The target is a ubiquitin-like protease family profile domain-containing protein from Dothideomycetes.

Target sequence, possibly a single domain: MAAIYVVIYLSCADDDKPHWCLYTIDDSGNELIFEALGSSGVTFRYNSRPVDMDKSLSEKQRVKIGRIEADVWPDIPSLFARVPMSSEVGWNCQNWVMQAISALKGENYLEEDERGVAYVQGKYQKKKEEF

Starting minibinder sequence: MNPAVAVLKAVAKHNSPYDVVYIGKVLLRLGADVEVIKRFLREEPGSDEFVRLYERVKGKLLEEAYERLVKNYPEEVRRFLS

Predicted complex (target, then binder):
């Protein structure tokens, strides 16, 4: 069993959207992040690595979006690696996170925390409306 | 080893590259050599974006990053400041 969160980082500049990633912590305390790294309108690449999130210097908020059962966990990293990325202007790491959540839900891999998912969706929709 | 590089390496070991950009600005404010910081950032994968991002980071958001740096990496900070 692993808990999964959207992590929202501090914004680097007022006119930049903050970086988001997916963060998981399992029952043994193993912590991973999953993210799209890059620049809108240029390129993105998939990144996943072990982290110690409590030592993050720029984490702003950690929003729990649910849990993932141990028996489906082996499929999760490859599922995230297959989430498509775009070079379209306006597409960024937040779009990747929302697509990855949709992929989890489409496979029924997410035991959803409805409040957390709604919060992230609200944050995502509000950012789209401002641009 | 340069004390600023020691801090950057320690942060980079367990954090997103976005965290490293923030701490680069904190170190600059504490007197680190900007070219040392930029050279380190260029060694990260996707480095040109991180150097450009480093140039844009606003100072008002650095206080929280500084407090966490001191809390989470006290030996590295102490060595840098002494």
């Amino acid at each position: 069993m692993a808990a999964i969160y959207v992590v929202i980082y501090l914004s680097c500049a007022d006119d930049d959207k903050p970086h988001w990633c997916l963060y998981t912590i399992d029952d043994s305390g193993n912590e991973l992040i999953f993210e799209a790294l890059g620049s809108s309108g240029v390129t993105f690449r998939y990144n996943s690595r072990p982290v110690d999130m409590d030592k993050s210097l720029s984490e702003k908020q950690r929003v729990k979006i649910g849990r993932i059962e141990a028996d489906v966990w082996p499929d999760i990293p490859s599922l995230f690696a297959r989430v498509p990325m775009s070079s379209e202007v306006g597409w960024n790491c937040q779009n990747w996170v929302m697509q990855a959540i949709s992929a989890l839900k489409g496979e029924n891999y997410l035991e959803e925390d409805e409040r957390g998912v709604a919060y992230v969706q609200g944050k995502y929709q509000k950012k789209k409306e401002e641009f | 080893m340069n004390p600023a590089v020691a801090v950057l390496k320690a942060v980079a070991k367990h954090n997103s590259p976005y965290d490293v950009v923030y701490i680069g600005k904190v170190l600059l404010r504490l007197g680190a050599d900007v070219e040392v910081i930029k050279r380190f950032l260029r060694e990260e994968p996707g480095s040109d974006e991180f150097v450009r991002l480093y140039e844009r980071v606003k100072g008002k958001l650095l206080e929280e990053a500084y407090e966490r740096l001191v809390k989470n990496y006290p030996e590295e900070v102490r060595r840098f400041l002494s």

Every structure and outcome here comes from computational prediction, not from measurement.

## Variant 1: Asp19 and Lys58

Q: Do phenylalanine in place of Asp19 and tryptophan in place of Lys58 weaken or strengthen the binder's hold on the target?

A: Neither; predicted binding is steady. Asp19 hydrogen-bonds to target Ser56, Leu57 and Ser58, whereas Phe19 rests against target Cys12, Leu57 and Ser58. Trp58 loses a backbone hydrogen bond to target Cys12. New packing may offset the lost bonds. The starting design remains the parent, the best so far and the base for the next variant.

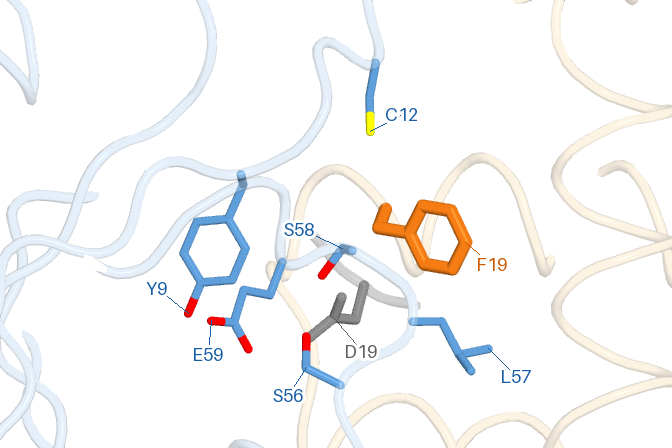
Phenylalanine (orange) in place of Asp19 (gray), with target Cys12 and Ser56 to Glu59 (blue). Throughout, dashed lines are the polar contacts of just the one model drawn; some don't hold up in repeat predictions, and the text doesn't count them.

## Variant 2: Ala65

Q: With valine in place of Ala65, does the binder still hold onto the target as well as before?

A: Yes, and it is predicted to hold even better. Both residues only graze target Leu57. Elsewhere, binder Arg56 gains a salt bridge to target Asp15, and binder Leu61 leaves target Ser11. These contacts do not clearly explain the gain. Val65 is carried forward.

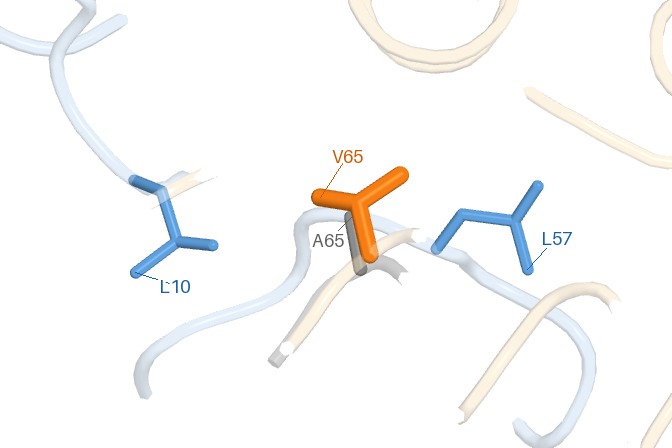
Valine in place of Ala65, with target Leu10 and Leu57.

## Variant 3: Arg56

Q: Is lysine in place of Arg56 a gain-of-affinity replacement?

A: No, predicted affinity is essentially unchanged. Lysine keeps the salt bridge to target Asp16 and loses that to Asp15, while binder Lys60 pairs with target Asp14. Either positive side chain seems to suit this acidic loop. The parent keeps Arg56.

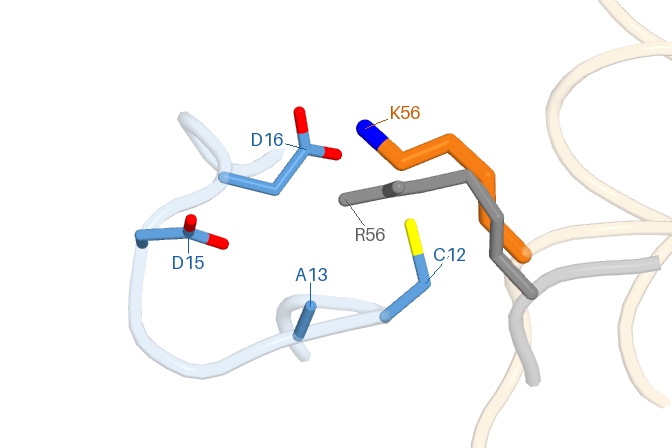
Lysine in place of Arg56, with target Asp15 and Asp16.

## Variant 4: Leu53 and Arg68

Q: What happens to affinity with isoleucine in place of Leu53 and glutamate in place of Arg68?

A: Predicted affinity falls. Leu53 lies against target Cys12, but Ile53 only brushes target Gly38 and Ser39. Glu68 still touches target Leu57 but lacks arginine's hydrogen bond to the target's Glu59 backbone. Either loss could matter, and neither replacement is kept.

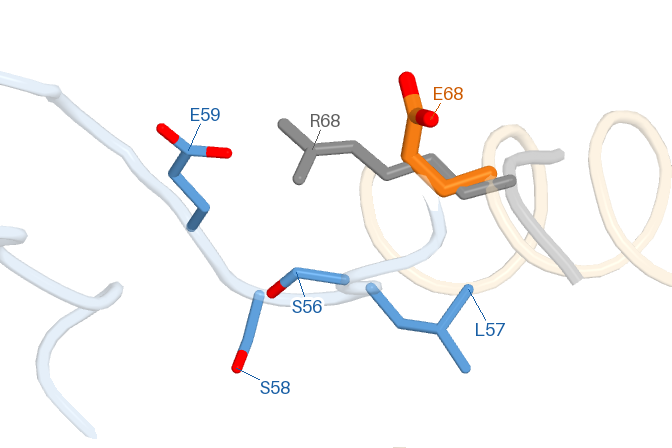
Glutamate in place of Arg68, with target Leu57 and Glu59.

## Variant 5: Tyr22

Q: What does phenylalanine in place of Tyr22 do to binding?

A: It strengthens predicted binding. Removing the hydroxyl removes hydrogen bonds to the backbone of target Leu10 and Cys12, yet the ring still nestles against both and against target Ser58. Those bonds may not repay the cost of taking a hydroxyl out of water. Phe22 joins the parent.

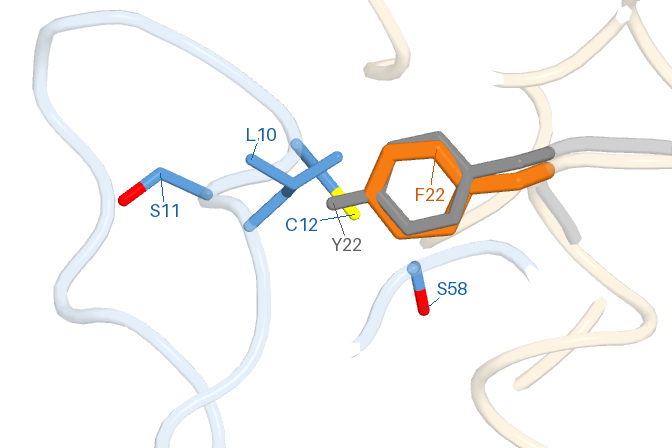
Phenylalanine in place of Tyr22, with target Leu10, Cys12 and Ser58.

## Variant 6: His14 and Ile23

Q: Do aspartate in place of His14 and alanine in place of Ile23 weaken or strengthen binding?

A: They greatly strengthen predicted binding. Binder Asp14 keeps the backbone hydrogen bond with target Asp52 and adds packing there. Ala23 largely gives up isoleucine's contact with target Leu57, while binder Val65 settles onto that leucine and binder Tyr73 leaves it. The smaller residue may let the helices seat better, but the replacements cannot be credited separately. Both are carried forward.

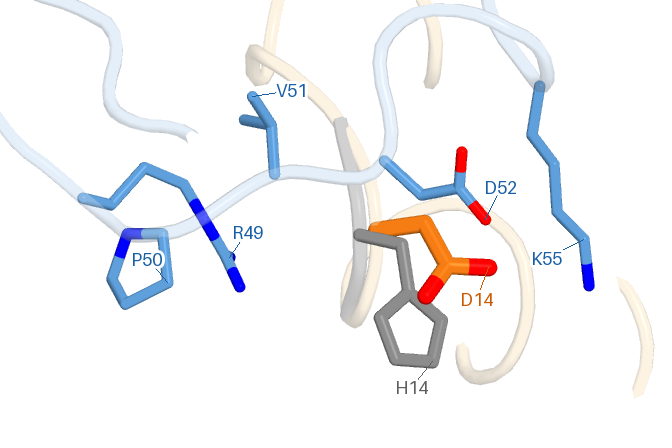
Aspartate in place of His14, with target Arg49, Asp52 and Lys55.

## Variant 7: Phe22 and Tyr73

Q: With tyrosine in place of Phe22 and asparagine in place of Tyr73, does the binder hold on as well as before?

A: No, it is predicted to hold less well. Tyr22 loses the ring's contact with target Leu10, and the short Asn73 no longer reaches target Lys55. This fits the earlier preference for Phe22, though losing Tyr73 may also contribute. The parent stays as it is.

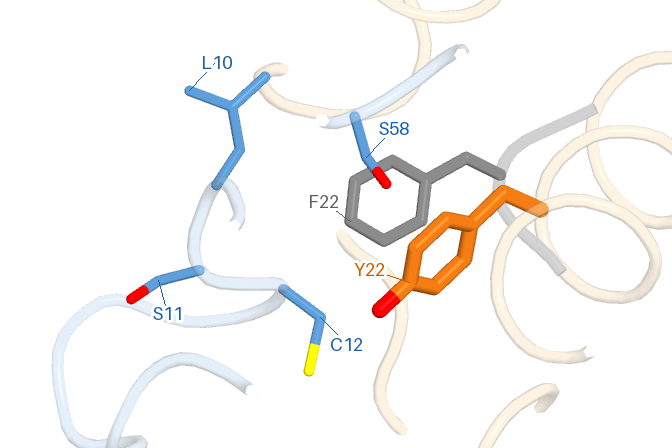
Tyrosine in place of Phe22, with target Leu10, Cys12 and Ser58.

## Variant 8: Lys60 and Val65

Q: Do arginine in place of Lys60 and lysine in place of Val65 bring a gain in affinity?

A: No, they reduce predicted affinity. Arg60 preserves the salt bridge to target Asp14. Lys65 lies along target Leu57 and Ser58, while binder Val11 loses its contact with that leucine. A charge crowding this hydrophobic patch is a plausible cause, although Lys65 is not tested alone. Both replacements are dropped.

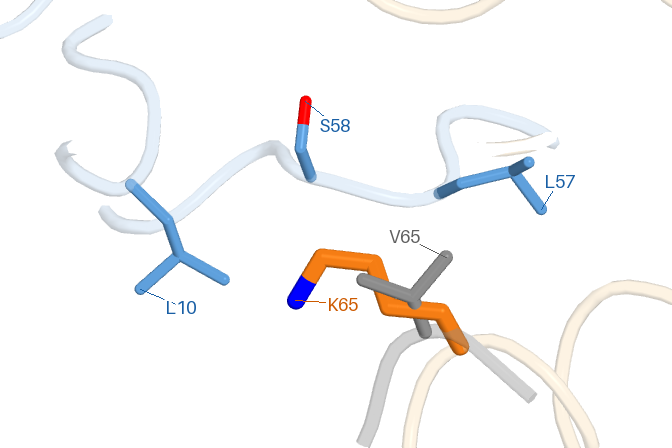
Lysine in place of Val65, with target Leu57 and Ser58.

## Variant 9: Ala12 and Lys58

Q: What happens to affinity with glycine in place of Ala12 and glutamine in place of Lys58?

A: Computed affinity holds steady. Gly12 still hydrogen-bonds to target Arg49, and Gln58 still bonds to target Cys12 and touches target Ala13. These bonds use the binder's backbone, which probably explains why the side chains can vary. The parent is retained.

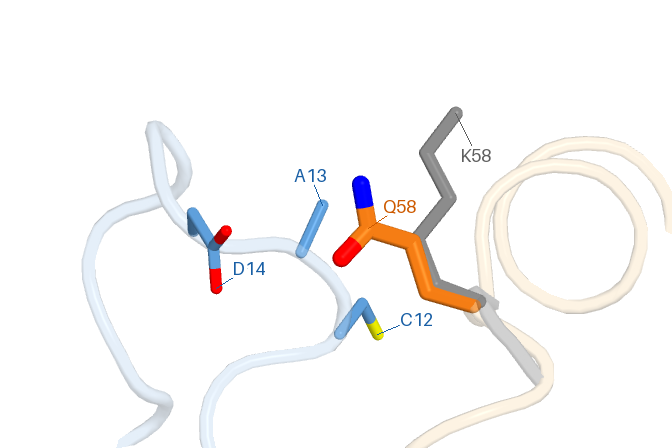
Glutamine in place of Lys58, with target Cys12 and Ala13.

## Variant 10: Asp14

Q: What does tyrosine in place of the binder's Asp14 do to binding?

A: It weakens predicted binding. Tyr14 keeps both the backbone bond and the packing with target Asp52, and adds contact with target Lys55, so no lost contact explains the drop. Perhaps a small, negative side chain suits the neighborhood of that lysine better. Asp14 stays.

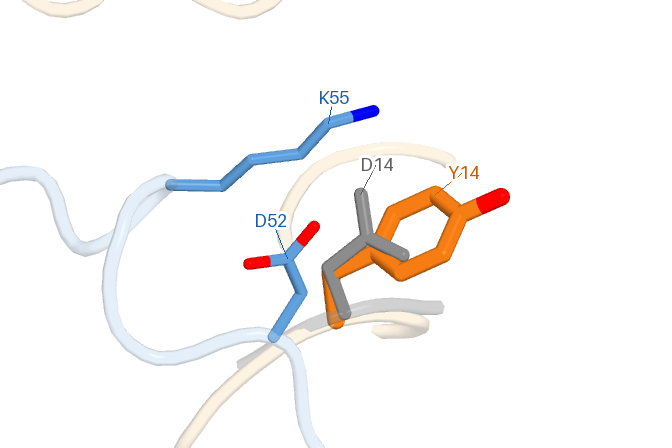
Tyrosine in place of binder Asp14, with target Asp52 and Lys55.

## Variant 11: Arg68

Q: Does tyrosine in place of Arg68 weaken or strengthen binding to the target?

A: It weakens modelled binding. The ring still leans on target Leu57, but arginine's hydrogen bonds to the backbone of target Leu57 and Glu59 disappear. As with glutamate earlier, packing alone seems insufficient; a long, positive hydrogen-bond donor may better suit this loop's backbone carbonyls. The parent keeps Arg68.

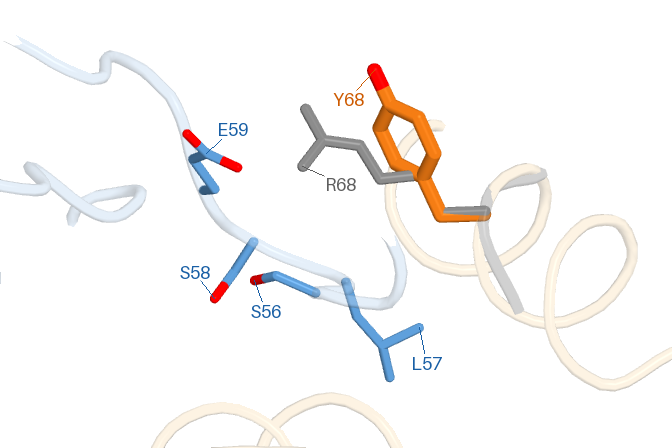
Tyrosine in place of Arg68, with target Leu57 and Glu59.

## Variant 12: Pro45 and Leu61

Q: With tyrosine in place of both Pro45 and Leu61, does the binder hold on as well as before?

A: Yes, and better still in the prediction. Tyr45 keeps proline's backbone hydrogen bond to target Arg45. Where Leu61 touches target Cys12, Tyr61 covers target Leu10 and Ser11. Binder Arg56 also gains a hydrogen bond to target Ser39, and binder Tyr73 returns to target Leu57. The larger side chain at 61 may fit the target loop better, but its effect is not isolated. Both tyrosines enter the parent.

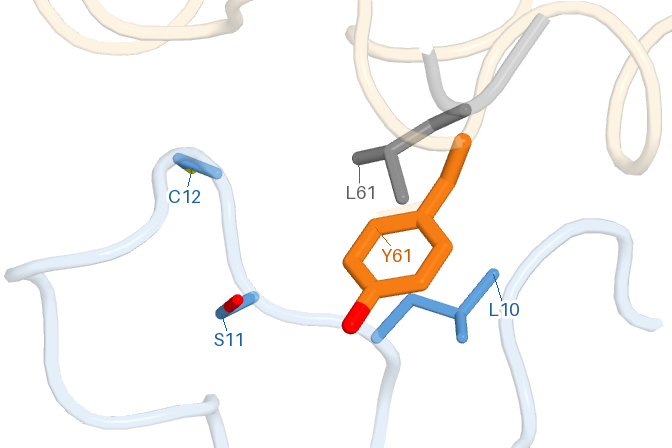
Tyrosine in place of Leu61, with target Leu10, Ser11 and Cys12.

## Variant 13: Asn15

Q: Is glutamine in place of Asn15 a gain-of-affinity replacement?

A: No, predicted affinity is about the same. The backbone bond to target Arg49 persists, while the longer amide moves its hydrogen bond from the backbone of target Ser56 to that of Asp52. This looks like an even trade, and Asn15 stays.

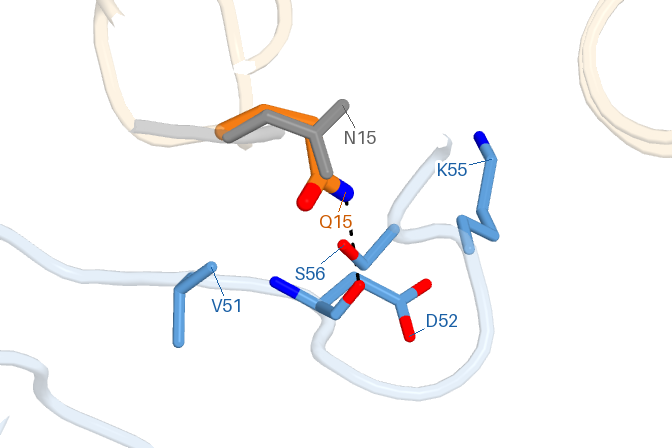
Glutamine in place of Asn15, with target Asp52 and Ser56.

## Variant 14: Val36 and Arg68

Q: What happens to affinity with leucine in place of Val36 and lysine in place of Arg68?

A: Predicted affinity holds steady. Position 36 makes no lasting target contact with either residue. Lys68 keeps the packing on target Leu57 and the bond to the target's Glu59 backbone, supporting the idea that a long, positive donor fits here. Neither replacement is adopted.

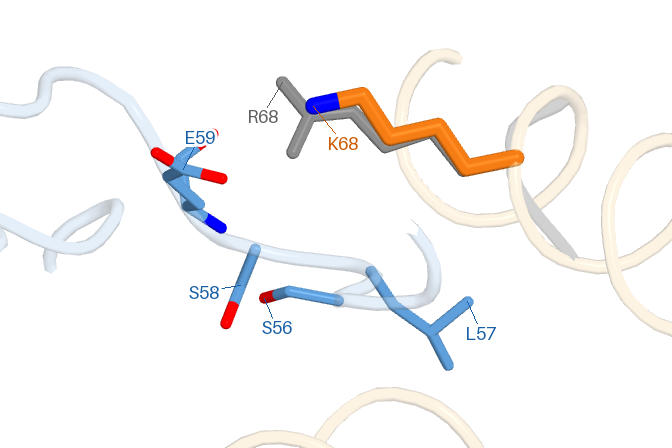
Lysine in place of Arg68, with target Leu57 and Glu59.

## Variant 15: Glu49

Q: What does leucine in place of Glu49 do to binding?

A: Nothing notable; modelled binding is steady. Glutamate's salt bridge to target Arg45 gives way to leucine's contact with target Gly38 and Thr43. Nonpolar packing apparently compensates for the lost charge pair. The parent keeps Glu49.

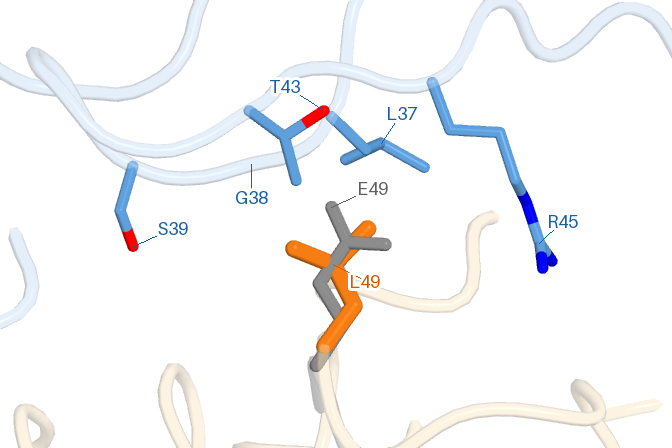
Leucine in place of Glu49, with target Gly38, Thr43 and Arg45.

## Variant 16: Ser16 and Ala23

Q: Do lysine in place of Ser16 and tyrosine in place of Ala23 weaken or strengthen binding?

A: They sharply weaken predicted binding. In the parent, Ser16 hydrogen-bonds to target Glu35 and Ala23 just grazes target Leu57. The variant cannot be placed reliably on the target, so its contacts are unknown. One or both larger side chains may simply lack room. Neither is kept.

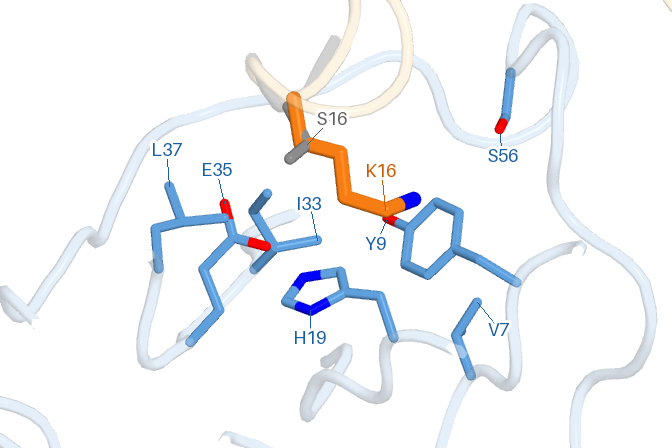
Lysine in place of Ser16, with the variant laid onto the parent's pose near target His19, Glu35 and Leu37.

## Variant 17: Arg56

Q: With lysine in place of Arg56 in the current parent, does the binder hold on as well as before?

A: Yes, it is predicted to hold about as well. This time lysine loses the salt bridge to target Asp16 and the hydrogen bond to target Ser39, only skimming target Cys12 and Ala13. Those polar links may add little, or binder Phe22's renewed contact with target Leu10 may compensate. Arg56 stays.

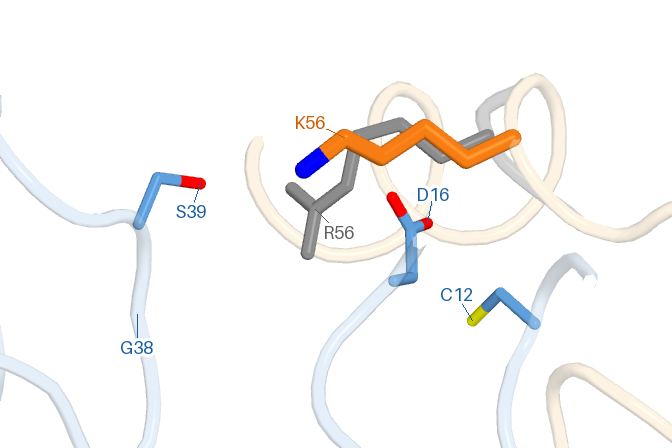
Lysine in place of Arg56, with target Cys12, Asp16 and Ser39.

## Variant 18: Asn72

Q: Is histidine in place of Asn72 a gain-of-affinity replacement?

A: No, computed affinity is essentially unchanged. Histidine still rests on target Lys55 and shifts the hydrogen bond from that residue's backbone to that of target Asp54. The two polar side chains seem to do similar work. The parent keeps Asn72.

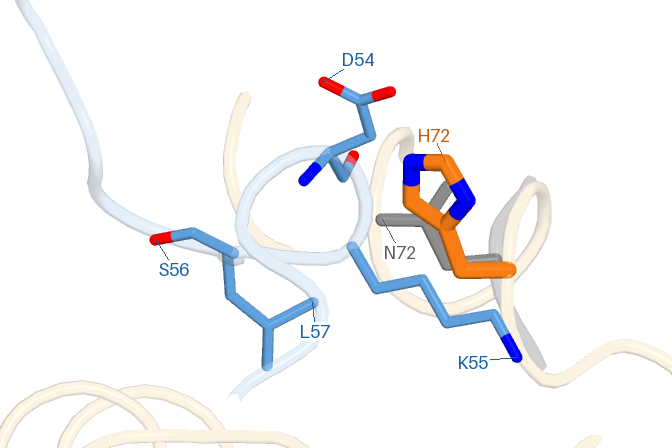
Histidine in place of Asn72, with target Asp54 and Lys55.

## Variant 19: Tyr18 and Asp19

Q: What do arginine in place of Tyr18 and leucine in place of Asp19 do to binding?

A: They greatly weaken predicted binding. Arg18 forms a salt bridge with target Asp16 but loses tyrosine's packing on target Tyr9 and its bond to the target's Leu10 backbone. Leu19 gives up the hydrogen bonds to target Ser56 through Ser58, and the whole binder shifts. Since Phe19 is tolerated in variant 1, losing aspartate's bonds may not be the whole cause. Neither replacement is kept.

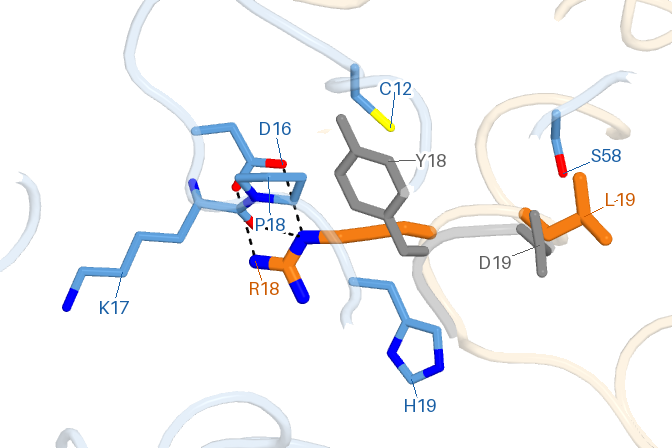
Arginine in place of Tyr18 and leucine in place of Asp19, with the parent laid onto the new pose near target Cys12, Asp16, His19 and Ser58.

## The resulting design

The best design is variant 12, predicted to bind far better than the start and modelled with a confident interface. It carries Asp14, Phe22, Ala23, Tyr45, Tyr61 and Val65.

Final sequence: MNPAVAVLKAVAKDNSPYDVVFAGKVLLRLGADVEVIKRFLREEYGSDEFVRLYERVKGKYLEEVYERLVKNYPEEVRRFLS

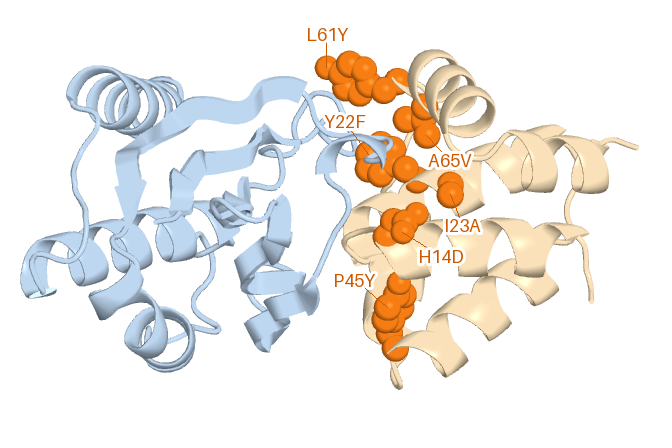
The final complex, with the target pale blue, the binder pale orange and side chains that differ from the start as orange spheres.

## What this target wants

The predictions favor nonpolar packing around two target loops. Target Leu57 is surrounded by binder Val11, Val65, Leu69 and Tyr73, with valine preferred over alanine at 65. The target's Leu10 to Cys12 stretch meets binder Tyr18, Phe22, Val57 and Tyr61, with phenylalanine preferred over tyrosine at 22. Tyr61 is supported only together with Tyr45.

Around this packing, the favored binder has arginine or lysine at 68 to reach the target backbone, Asp19 bonding to target Ser56 through Ser58, and small residues at 14, 16 and 23: aspartate, serine and alanine. Binder positions 12, 15, 49, 56, 58 and 72 tolerate the alternatives tried.

The predictions disfavor tyrosine at binder position 14 or 68. They also disfavor Lys65, Glu68 and Asn73, though each is seen only alongside another replacement. Above all, they argue against combining bulky residues at 16 and 23, and against exchanging Tyr18 and Asp19 together for arginine and leucine.